Mutating a nanobody against a methylated-DNA--[protein]-cysteine S-methyltransferase

The target was the methylated-DNA--[protein]-cysteine S-methyltransferase of Desulfonatronum thiosulfatophilum: MIIYCSIEFIFNVRRKMISRGTNGDHENKLLFDSAADSNGLLLLDDNCLQRMTAVEVESGTRSDHIMLCRDTIIVDSLLMQLCWQNGLLLNISLRWSRFGDVREFQTEWGEVFQKCLERYHAREDAKWPDVPLAWEGVSFFSRHVLQELRKLPHGSWLSYKELAGRCAKPGASRAVGRVMARNPWPMLIPCHRVLGSDGRLTGFGPGLDMKAHLLHHEGIPFKEHQRSFAHEIPDSDPRA

The starting nanobody, numbered sequentially rather than by an antibody scheme, was: EVQLVESGGGLVQAGGSLRLSCVASGITLSRRPMAWYRQPPGNERDWVATILRISTYYADSVKGRFTVSRDNAKNTLYLQMNSLEPEDTATYYCWDYEDDIWGQGTLVTVSS

All structures and binding outcomes here were computed, and none was measured in an assay.

The first mutant, S55T, was predicted to have lower affinity than the starting design. Ser55, in the nanobody's CDR2, hydrogen-bonded to the target's Glu108 through both backbone and side chain. Threonine kept both interactions, so the contacts did not explain the loss. The starting sequence remained the working design.

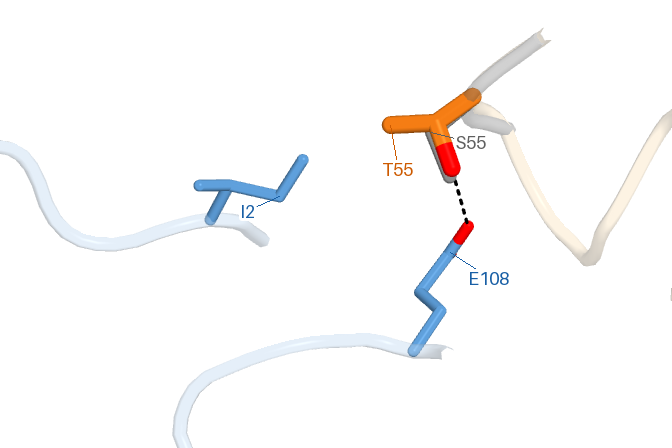
S55T near the target's Ile2 and Glu108, with the old side chain in gray, the new one in orange and target residues in blue. Each close-up shows one of several predicted models, with close polar atoms joined by dashes; the text goes by what most predictions agree on, which may be fewer bonds.

With I54L/Y97D, predicted affinity worsened greatly. Ile54 in CDR2 had made a backbone hydrogen bond to the target's Glu108, while Tyr97 in CDR3 had rested against its Trp109, Val112 and Pro129. The mutant could not be placed reliably on the target and was dropped. Putting a charge against that nonpolar patch seemed the likelier problem, although the two mutations were not tested separately.

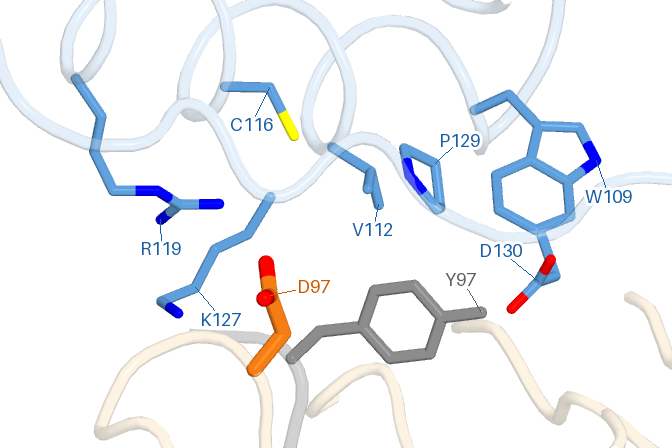
Y97D, overlaid on the earlier design's pose, with the target's Trp109, Val112, Cys116, Arg119, Lys127, Pro129 and Asp130.

I read Y97F as a gain for predicted binding. Phenylalanine kept the contacts with the target's Val112 and Pro129, gave up Trp109 and picked up Cys116. Removing the hydroxyl, which had no hydrogen bond to the target, probably let the ring settle more comfortably among these nonpolar side chains. This mutant became the working design.

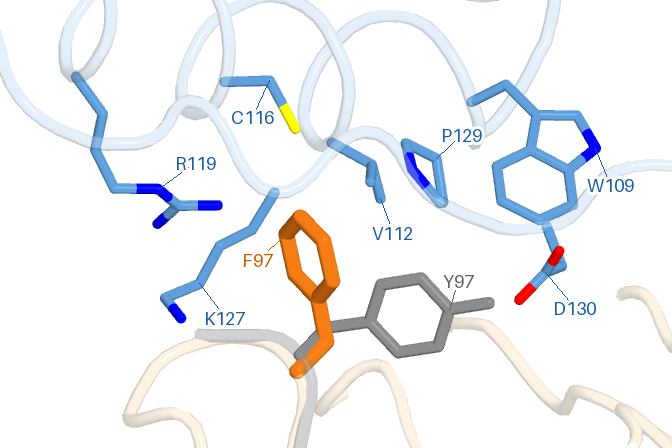
Y97F among the target's Trp109, Val112, Cys116, Arg119, Lys127, Pro129 and Asp130.

E98D stabilized the modelled complex. Glu98 in CDR3 had formed a salt bridge with Lys115, on a target helix. Aspartate preserved it and added a backbone hydrogen bond to the target's Arg119, while the neighboring Phe97 now touched Lys115 too. The shorter acid may have drawn the loop closer to the helix. It was carried forward alongside Phe97.

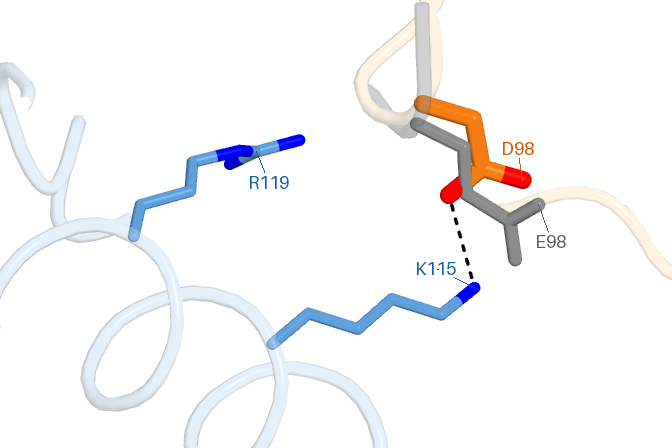
E98D with the target's Lys115 and Arg119.

Compared with that working design, I54S/D100L was predicted to enhance affinity. Ser54 retained the backbone hydrogen bond to the target's Glu108 and added one through its hydroxyl, which isoleucine could not offer. In CDR3, Asp100 had made a salt bridge with the target's Lys127, whereas leucine lay against both Lys127 and Arg119, presumably using the nonpolar stems of those long side chains. Meanwhile Phe97 lost touch with Lys115 and Cys116, and Asp98 lost its bond to Arg119. Neither mutation could be credited alone, and both entered the working design.

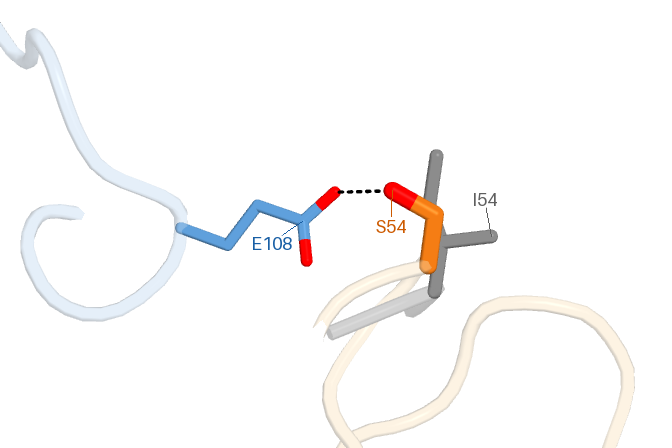
I54S beside the target's Glu108.

For D98I, the computed affinity worsened. Isoleucine still touched the target's Lys115 but could not form the salt bridge that aspartate and glutamate had both made. This lysine seemed to need an opposite charge more than a nonpolar neighbor, and Asp98 stayed.

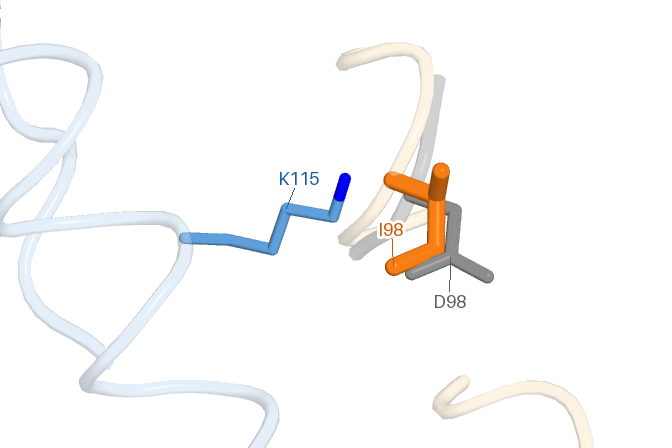
D98I beside the target's Lys115.

To my eye, T50I was a large loss for predicted binding. Thr50 in CDR2 sat against the target's Trp109, as did the isoleucine, and the nanobody's Tyr57 even gained a hydrogen bond to that tryptophan. Those contacts offered no explanation. The larger side chain may have crowded the site, or the threonine hydroxyl may have helped organize the nanobody itself. Thr50 was retained.

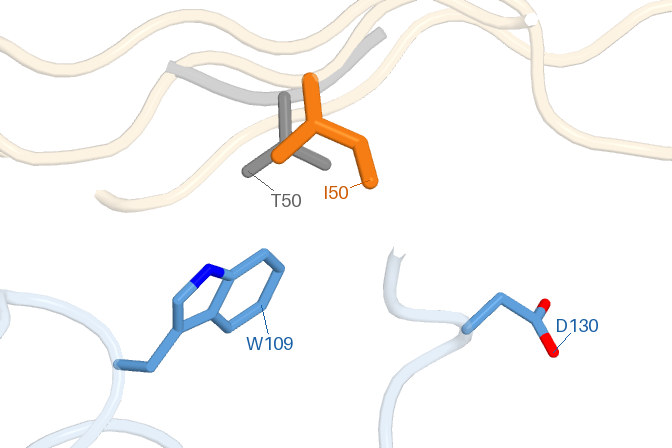
T50I with the target's Trp109 and Asp130.

P33T/Y57F destabilized the modelled complex. In CDR1, threonine touched the target's Val112 just as Pro33 had. In CDR2, phenylalanine kept the contacts of Tyr57 with the target's Trp109 and Pro132 and also reached Gly87. Elsewhere, the nanobody's Arg53 lost packing against Glu108. The cost could have come from giving up proline's rigidity, tyrosine's hydroxyl or both, and neither mutation was kept.

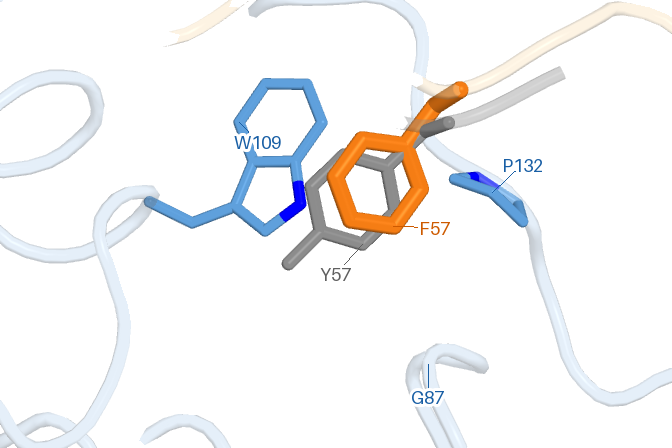
Y57F with the target's Gly87, Trp109 and Pro132.

S54Y was predicted to leave affinity about where the working design had it. Tyrosine kept the backbone hydrogen bond to the target's Glu108 and replaced serine's side-chain bond with packing against the same residue. Isoleucine, serine and tyrosine had all made that backbone bond, suggesting that the main chain mattered most here and the side chain had room to vary. Ser54 stayed in place.

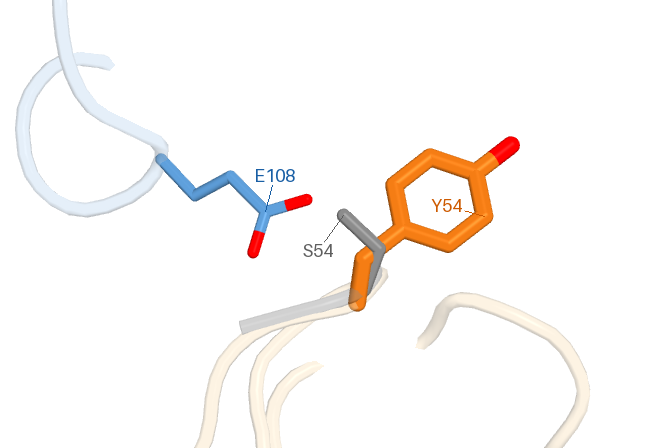
S54Y beside the target's Glu108.

With Y57H, modelled affinity fell sharply. Tyr57 had spanned the target's Trp109, in a helix, and Pro132, in a loop, but histidine reached only the tryptophan. Aromatic rings stack well against proline, and the smaller, more polar imidazole was probably a poor substitute across this two-part surface. The working design kept its tyrosine.

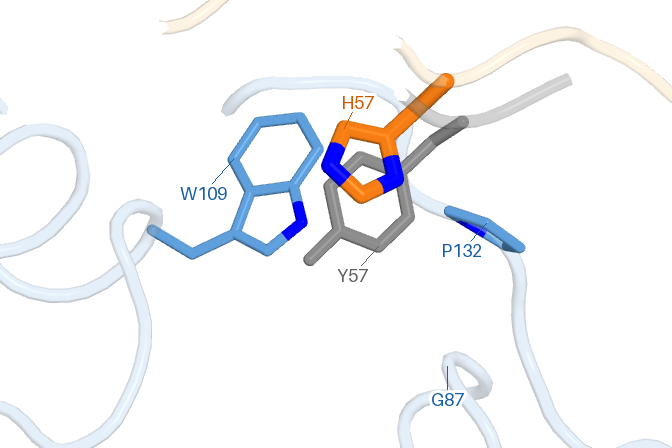
Y57H with the target's Gly87, Trp109 and Pro132.

I took P33M to be a heavy loss for predicted binding. Methionine touched the target's Trp109 as well as Val112, the partner of Pro33, but the nanobody shifted on the target. Its framework residue Trp47 came away from Pro132, and Phe97 from Pro129. The longer side chain seemed to have gained its contact by prying the nanobody off that target loop, and it was not kept.

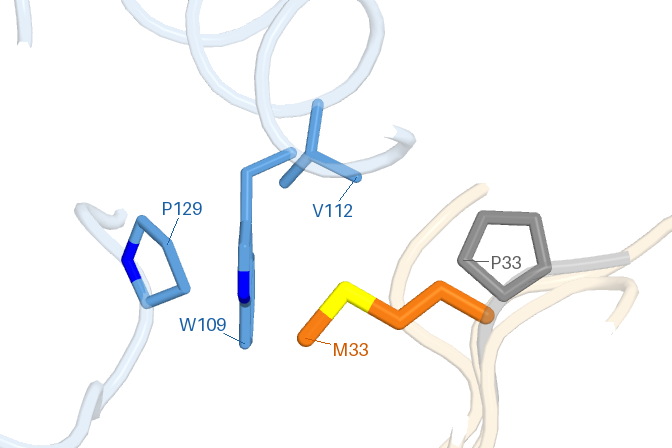
P33M with the target's Trp109, Val112 and Pro129.

L52I strongly destabilized the computed complex. Leu52 in CDR2 had nestled against the target's Glu108 and Trp109, and with isoleucine no dependable binding arrangement emerged. The two residues are equal in size and similarly hydrophobic, so shape was the likely issue. Isoleucine branches next to the backbone, which could have spoiled the fit or disturbed the adjoining residues that held Glu108. Leu52 remained.

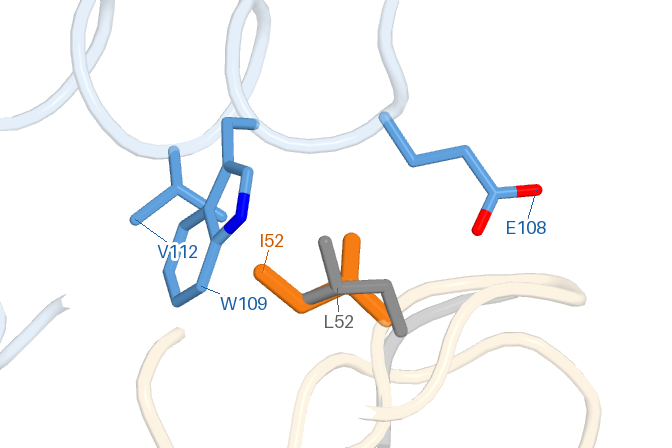
L52I, overlaid on the earlier design's pose, with the target's Glu108, Trp109 and Val112.

Relative to the working design, Y57G was predicted to reduce affinity severely. Glycine removed the ring that had covered the target's Trp109 and Pro132, and the mutant's position on the target became uncertain. As with histidine, too little nonpolar surface was a plausible cause, perhaps compounded by a more flexible backbone. It was discarded.

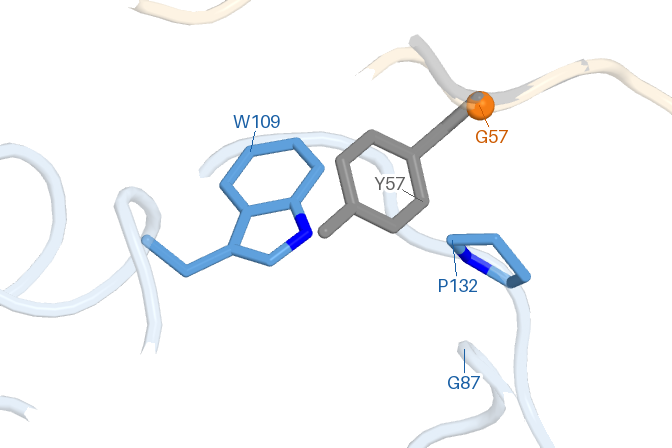
Y57G, overlaid on the earlier design's pose, with the target's Gly87, Trp109 and Pro132.

For L52V/Y57L, expected affinity was much worse. Both mutations shrank nanobody side chains that had rested on the target's Trp109, with Leu52 also meeting Glu108 and Tyr57 meeting Pro132. No trustworthy arrangement was found. Valine shares isoleucine's early branch and leucine lacks a flat ring, so either could have been responsible, and the pair was set aside.

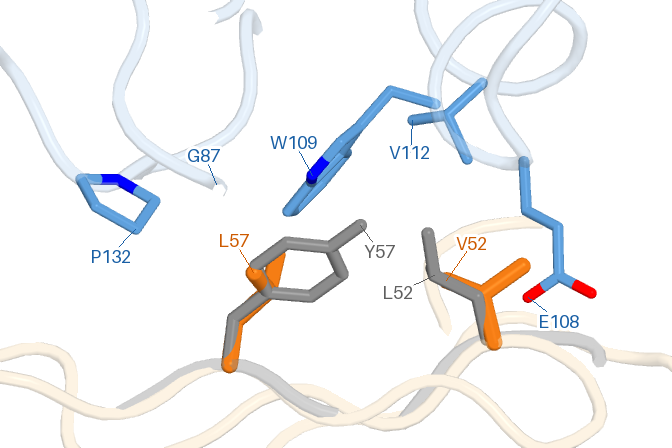
L52V/Y57L, overlaid on the earlier design's pose, with the target's Gly87, Glu108, Trp109, Val112 and Pro132.

The best design overall therefore carried I54S/Y97F/E98D/D100L. It was predicted to bind far better than the starting nanobody, with a confidently modelled interface, and its sequence was: EVQLVESGGGLVQAGGSLRLSCVASGITLSRRPMAWYRQPPGNERDWVATILRSSTYYADSVKGRFTVSRDNAKNTLYLQMNSLEPEDTATYYCWDFDDLIWGQGTLVTVSS

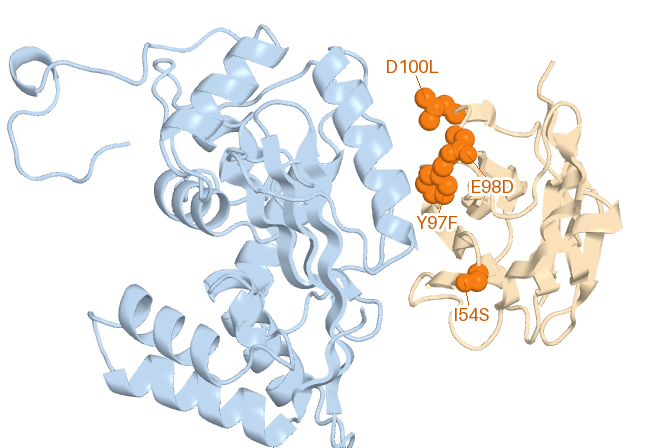
The whole final complex, with the target in pale blue, the nanobody in pale orange and the side chains that differ from the start as orange spheres.

Taken together, the predictions favored a closely fitted nonpolar center around the target's Trp109, Val112, Pro129 and Pro132. On the nanobody, that meant compact Pro33 and Thr50, leucine at 52, tyrosine at 57 and phenylalanine at 97. The framework's Tyr37 hydrogen-bonded to the target's Asp130 and Trp47 covered Asp130 through Pro132, although neither nanobody residue was varied.

Around that center, the predictions favored backbone hydrogen bonds from nanobody residues 53 to 55 to the target's Glu108, with serine preferred to threonine at 55 and either serine or tyrosine at 54. Arg53, also unvaried, paired with the target's Glu111. Position 98 did best with a short acid facing Lys115, while leucine at 100, tested only together with Ser54, lay along Arg119 and Lys127. The changes to avoid, on these predictions, were extra bulk at 33 or 50, branching next to the backbone at 52, a smaller side chain in place of Tyr57, loss of the charge at 98 and, less certainly, a charge at 97.